The target is a type II toxin-antitoxin system PemK/MazF family toxin from Thermococcus.

Target sequence: MTISLMNFLNRIPEIGGCPMEQGEIWTAPFPYFDEDGGLKYKHRPVLIISGDTMNNNGRDVVVCQISRFELKRVSALSPQLREMVRVIKNDDLDPNTSRGLRNVSMIKLFKLFTMPKTKLRNGRYIGKLKEGVITELAEKTRELF

Starting minibinder sequence: MSAEELRAKLERLLKEIVSKLSPEERAKFAEGAPAAEKEPEKDKYQALLKPLLEAMGYKSIMKNFDLLVEFEKAADAFKEAMSQ

Backbone model:
Amino acid sequence: MTISLMNFLNRIPEIGGCPMEQGEIWTAPFPYFDEDGGLKYKHRPVLIISGDTMNNNGRDVVVCQISRFELKRVSALSPQLREMVRVIKNDDLDPNTSRGLRNVSMIKLFKLFTMPKTKLRNGRYIGKLKEGVITELAEKTRELF
Amino acid sequence: MSAEELRAKLERLLKEIVSKLSPEERAKFAEGAPAAEKEPEKDKYQALLKPLLEAMGYKSIMKNFDLLVEFEKAADAFKEAMSQ
Repeated sequence: MTISLMNFLNRIPEIGGCPMEQGEIWTAPFPYFDEDGGLKYKHRPVLIISGDTMNNNGRDVVVCQISRFELKRVSALSPQLREMVRVIKNDDLDPNTSRGLRNVSMIKLFKLFTMPKTKLRNGRYIGKLKEGVITELAEKTRELF
Repeated sequence: MSAEELRAKLERLLKEIVSKLSPEERAKFAEGAPAAEKEPEKDKYQALLKPLLEAMGYKSIMKNFDLLVEFEKAADAFKEAMSQ
């Protein structure tokens, strides 16, 4: 095994610049199927919910989808799943590291995806949640398991 | 319900929601509400939802979730009633 392959497998943060951290928000291309069944992509914000063990030691992170907060969409959820929705506003972001959200948004903690870091690097960094919010969400996510 | 009945319901719901806000949330709502108040009456209550949600913290939104849903439904019905 060449040193480059070993570096790739163990050094994703060094290859991609700054390490990706829990609580960071990125845009990433997200697949969907249009009316004709064709595969399309739309950039959507995602939150990195995985911790340092995964983020520093592999090619992937676990993310939650972020979407615009809509009362009707949340009211359609069971009361139990409704508790796993976190409303996110700019006051929840670290102002020193964040470009900001355009809308009152929500994180659905039950919508978890494994995503390659390269997909995030091909997107845009939006910002990072304040530490207190990151801790809250990490603790809440454990209730899913 | 008639437009007049919906207007009365919306004013009552709005007062109830505002009464449950913290002083800080109430102040932020007062800052954002004037833009919504400039909309035509048929759109005013839907438009008020935006500054309201922007002012309310996450816990406040979820604590008052059912009131907010009721307000939104009434605002949608009011716009429909005023458009006939």

All structures and effects described here were computed with a structural model, so they are plausible predictions that no measurement has verified.

## Step 1: M56Y/E72S

When introduced into the starting binder, M56Y/E72S was predicted to impair binding severely. The binder's loop residue M56 had made a backbone hydrogen bond to target K89, while E72, in helix 4, had rested against target L71 and K72. The variant could not be placed reliably on the target. Serine lacks glutamate's reach and charge, and tyrosine may have crowded the loop, but neither substitution could be blamed individually.

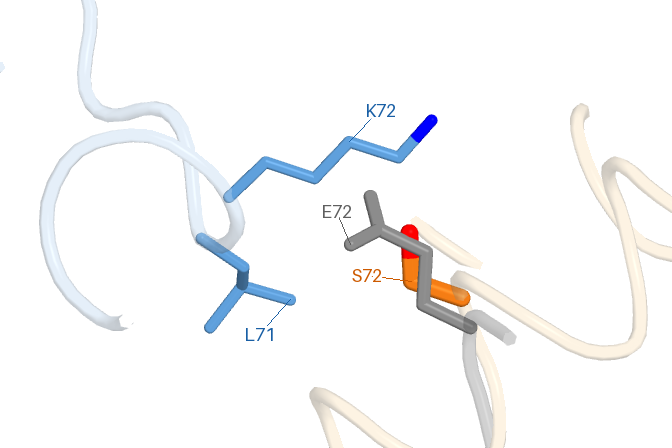
E72S beside target L71 and K72, with the old side chain in gray, the new one in orange and target residues in blue. Dashes in these pictures mark polar contacts in a single prediction; the description keeps to bonds found in a majority of the models.

## Step 2: L53Y

Here L53Y lowered predicted binding sharply. In the binder's helix 3, L53 had lain against target F69 and made a backbone hydrogen bond to target K89. With tyrosine, no dependable binding arrangement emerged. Its length and polar hydroxyl may have been hard to accommodate on this greasy patch.

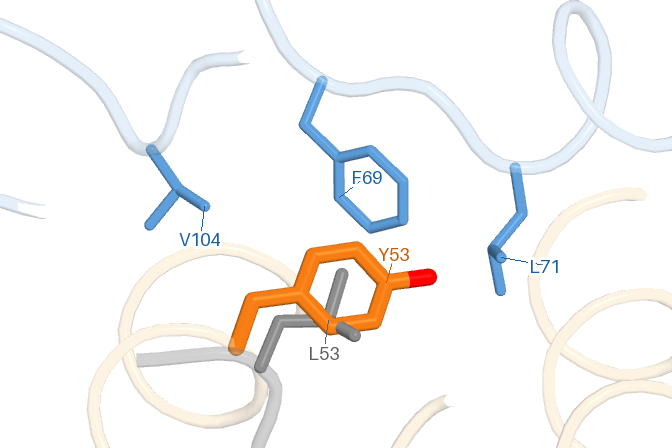
L53Y with target F69, L71 and V104.

## Step 3: Y58G

With Y58G, the computed verdict was a clear improvement. The tyrosine, in helix 4, had leaned on target R86 and V87, which glycine only grazed. However, binder K59 gained a salt bridge to target E136, and binder M62 reached target V87. Removing the large ring may have let these neighbors settle closer. Y58G was carried forward, making this design the incumbent, or best so far.

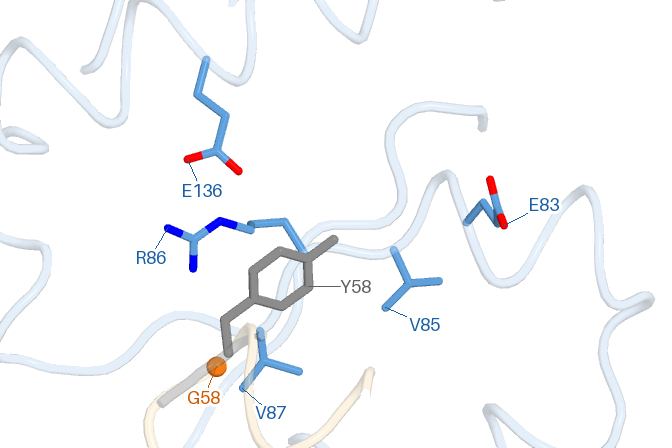
Y58G with target E83, V85, R86, V87 and E136.

## Step 4: G58V/E72W

G58V/E72W was expected to weaken binding greatly compared with the incumbent. Both new side chains found partners: valine met target V87 and K89, and tryptophan added target S75 to the L71 and K72 contacts. Binder V69 also reached S75, while binder F65 lost it.

Meanwhile, the salt bridges from binder K28 to target D91 and from binder K59 to target E136 disappeared. The added bulk may have shifted the binder, at a cost the new packing could not repay.

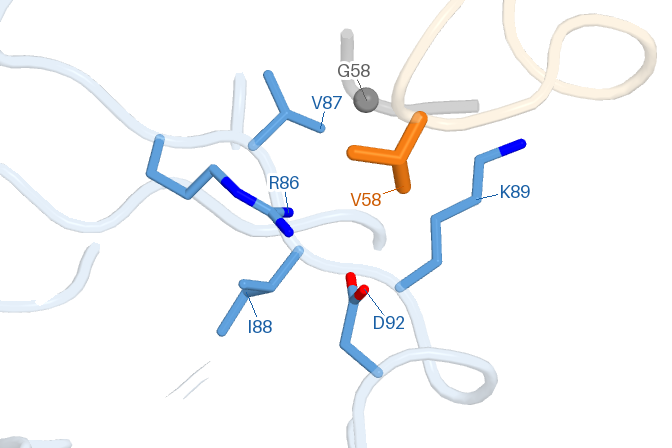
G58V with target R86, V87, I88, K89 and D92.

## Step 5: L68W

Adding L68W made modelled binding much weaker. L68 was among the helix 4 residues gathered around target L71, and the tryptophan variant had no trustworthy placement. The indole ring was probably too large for a space shared with other binder side chains.

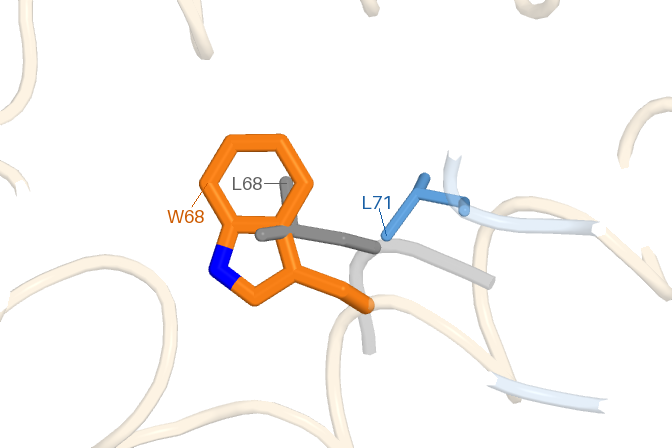
L68W next to target L71.

## Step 6: L53F/F65L

In this binder, L53F/F65L was predicted to impair binding. Phenylalanine at 53 kept the contacts with target F69 and K89 and extended to target L71, which binder L49 no longer touched. In helix 4, leucine at 65 retained target L71, V74 and R82 but lost S75, while binder M62 picked up V74. The smaller side chain may have covered this helical surface less well, although the pair alone could not establish that.

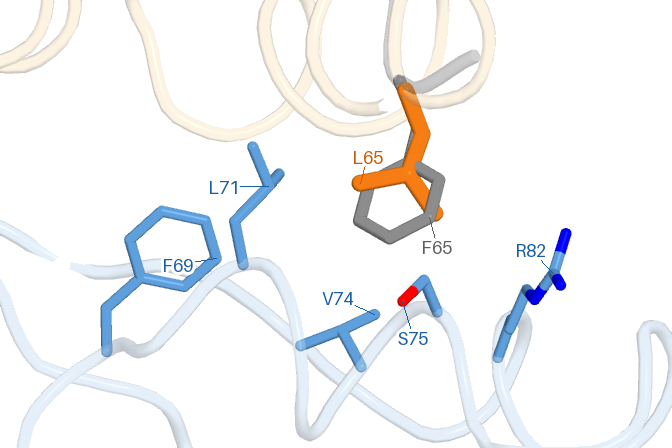
F65L with target F69, L71, V74, S75 and R82.

## Step 7: L53V/E72K

Here L53V/E72K brought a steep drop in predicted binding, and the model could not settle on a complex. Valine may have been too short to reach target F69 as leucine had. The new lysine also put a positive charge beside the target's own K72, where glutamate had offered a complementary one. Either could have been responsible.

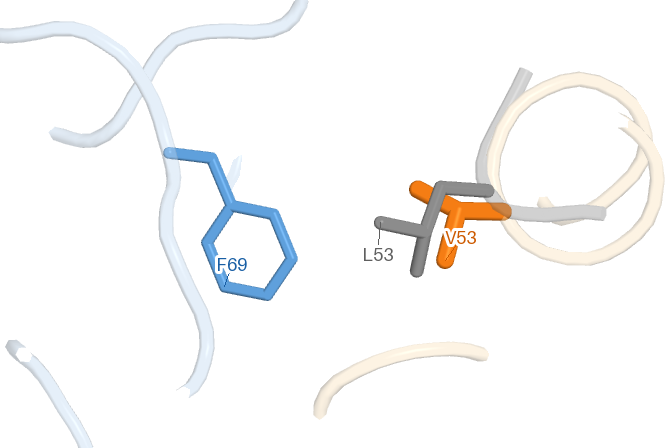
L53V near target F69.

## Step 8: R12K

For R12K, the computed verdict was essentially no change. Neither arginine nor lysine at this helix 1 position touched the target consistently. A swap that preserved charge away from the interface had little to disturb, and the incumbent stayed.

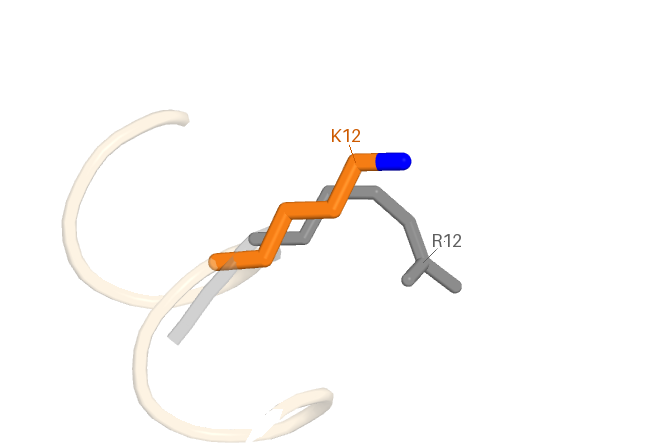
R12K, with no target residue close enough to be drawn.

## Step 9: L49I/I61T

L49I/I61T was expected to weaken binding drastically. Binder L49, in helix 3, had touched target L71, and binder I61, in helix 4, had nestled against target F69 and V87. The variant's position on the target was uncertain. Isoleucine branches closer to the backbone than leucine, and threonine is smaller and more polar than isoleucine, so either could have spoiled the hydrophobic fit.

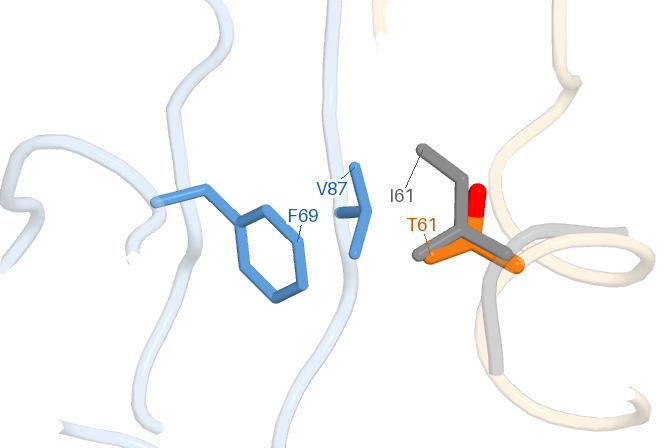
I61T with target F69 and V87.

## Step 10: E54Q

Adding E54Q left modelled binding about the same. This helix 3 residue made a backbone hydrogen bond to target K89 both before and after the substitution. That bond does not require an acidic side chain, which may explain why a neutral one of similar size served as well. The incumbent kept E54.

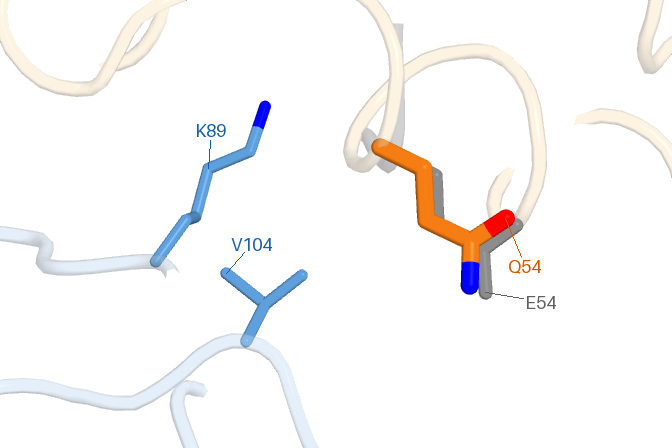
E54Q with target K89 and V104.

## Step 11: E54D/A55D

Once introduced, E54D/A55D was predicted to impair binding heavily. Position 54 kept its backbone bond to target K89, and position 55 still only brushed that lysine. Binder K59 came to rest on target R86 but lost its salt bridge to target E136, and the bridge from binder K28 to target D91 went too. Aspartate favors helices poorly, so adjacent aspartates may have unsettled the end of helix 3.

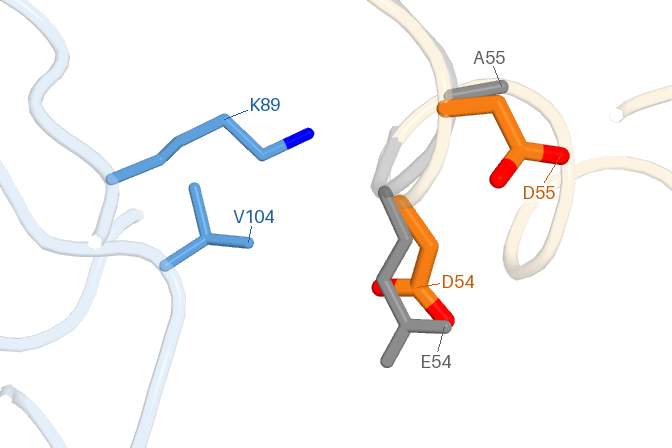
E54D and A55D with target K89 and V104.

## Step 12: Y45F

Here Y45F lowered predicted binding substantially. Neither ring at this helix 3 position had a lasting contact with the target, and the only difference at the interface was that binder K59 touched target R86. The contacts did not explain the loss, though the hydroxyl may have mattered within the binder's own fold.

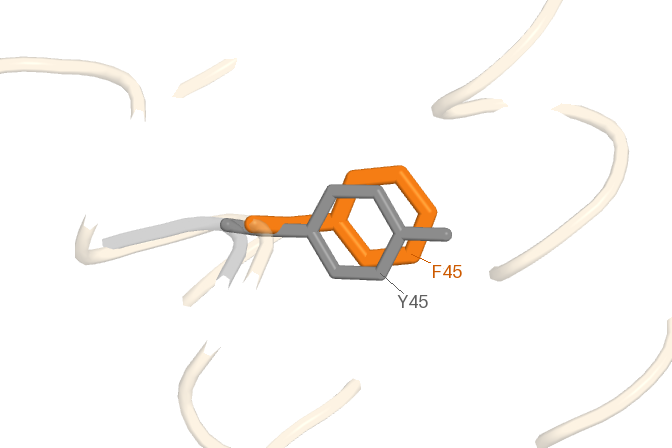
Y45F, with no target residue near enough to appear.

## Step 13: I61M

With I61M, the computed verdict was a major impairment. Isoleucine had fitted against target F69 and V87, whereas methionine left the model without a convincing complex. Both are hydrophobic, which suggested that this site depends on shape, with a compact, branched side chain fitting better than a long, flexible one.

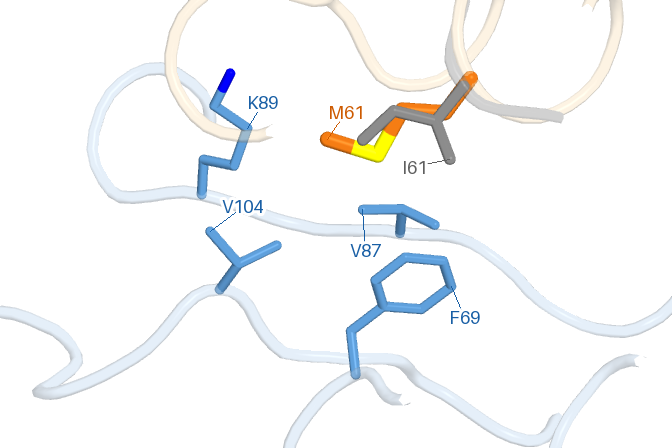
I61M with target F69, V87, K89 and V104.

## Step 14: E54Q/G58H

E54Q/G58H was expected to strengthen binding greatly. Where glycine had hardly reached, histidine lay against target R86 and V87 and hydrogen bonded to the backbone of V87. Q54 kept its backbone bond to target K89 and added a contact with target V104. These gains apparently outweighed the loss of binder K59's salt bridge to target E136 and binder M62's contact with V87.

Since E54Q alone had changed little, histidine was the likelier source of the gain, though the two may have cooperated. Its ring is smaller than the original tyrosine's and carries nitrogens suited to bonding with the exposed edge of a strand. Both substitutions were carried forward in the new incumbent.

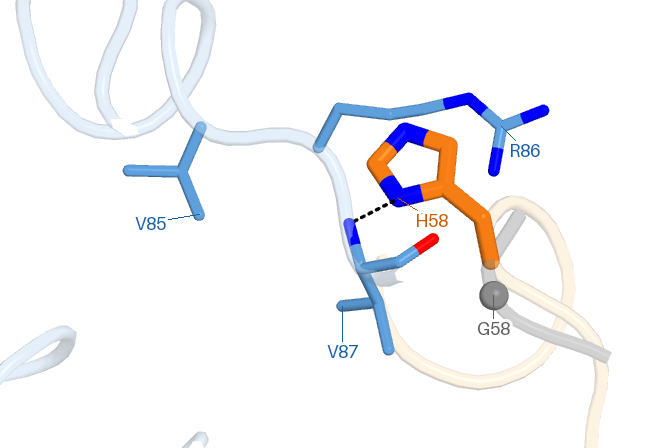
G58H with target V85, R86 and V87.

## Step 15: M56E

Adding M56E to that incumbent made modelled binding far weaker. The loop's backbone hydrogen bond to target K89 survived and no other contact changed, so the interface gave no direct explanation. Methionine may have helped anchor the loop against the rest of the binder, a job poorly suited to a charged side chain.

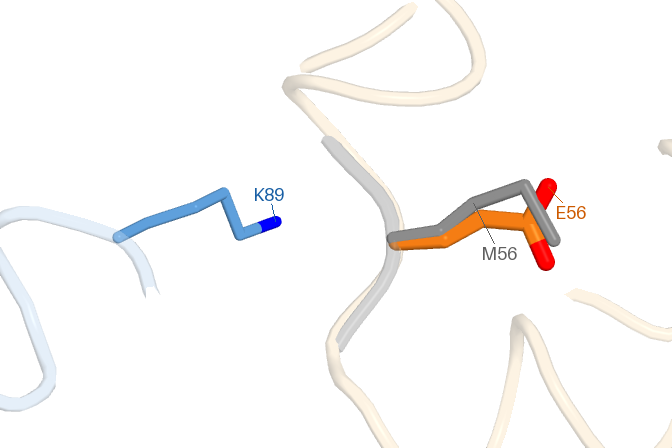
M56E beside target K89.

## Step 16: L53F

Introduced alone, L53F had no appreciable effect on predicted binding. Phenylalanine kept target F69 and reached target L71 and V104, but the backbone bond to target K89 was lost, as was binder L49's contact with L71. Gains and losses seemed to cancel, and the incumbent kept L53.

Although the backgrounds differed, this tolerance hinted that F65L had caused the setback in step 6, and that tyrosine's hydroxyl had been the trouble in step 2.

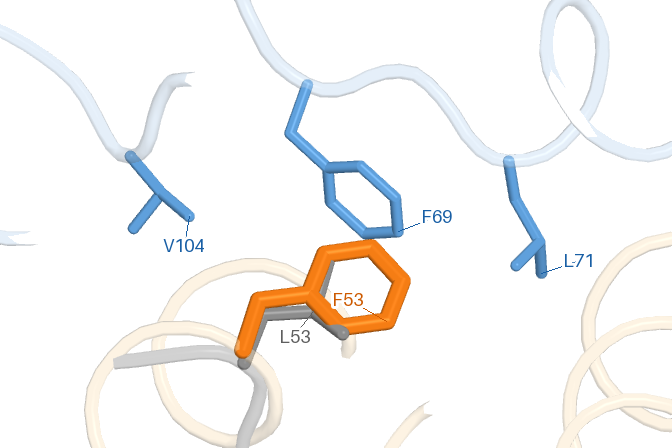
L53F with target F69, L71 and V104.

## The resulting design

The best design came from step 14 and differed from the start by E54Q/Y58H. It was predicted to bind far better than the starting binder, with a confidently modelled interface.

Final sequence: MSAEELRAKLERLLKEIVSKLSPEERAKFAEGAPAAEKEPEKDKYQALLKPLLQAMGHKSIMKNFDLLVEFEKAADAFKEAMSQ

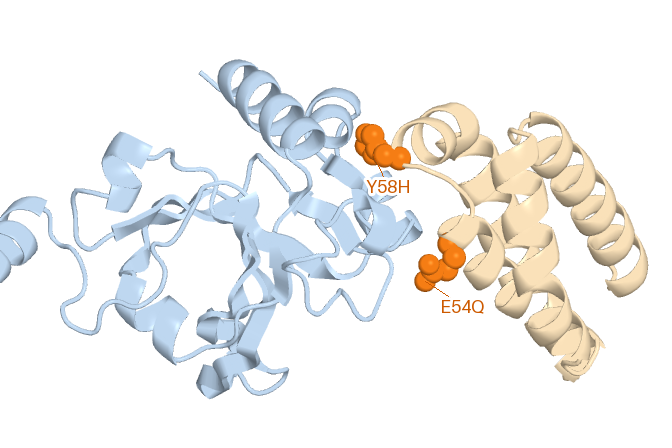
The whole final complex, with the target in pale blue, the binder in pale orange and the side chains that differ from the start as orange spheres.

## What this target wants

The predictions favored a closely fitted hydrophobic surface over target F69 and L71. Binder L53 and I61 covered F69, while L49, F65, L68 and V69 surrounded L71, with F65 extending to target V74, S75 and R82. Position 53 accepted leucine or phenylalanine, and the safest choices elsewhere were isoleucine at 61, phenylalanine at 65 and leucine at 68.

Along the target strand from V85 to V87, the model preferred histidine at binder position 58, which combined packing with a hydrogen bond, supported by M62 against V85. Binder residues 53, 54 and 56 held target K89 through backbone hydrogen bonds, and glutamate or glutamine both suited position 54. Complementary charges flanked the site, with binder K28 pairing with target D91, and binder E72 and D76 sitting by target K72.

The predictions argued against tyrosine at 53, methionine at 61, tryptophan at 68, glutamate at 56 and paired aspartates at 54 and 55. They also favored keeping Y45, despite its lack of steady target contact. Every design that replaced E72 fared badly, but each carried a second substitution, so the case for keeping that glutamate remained tentative.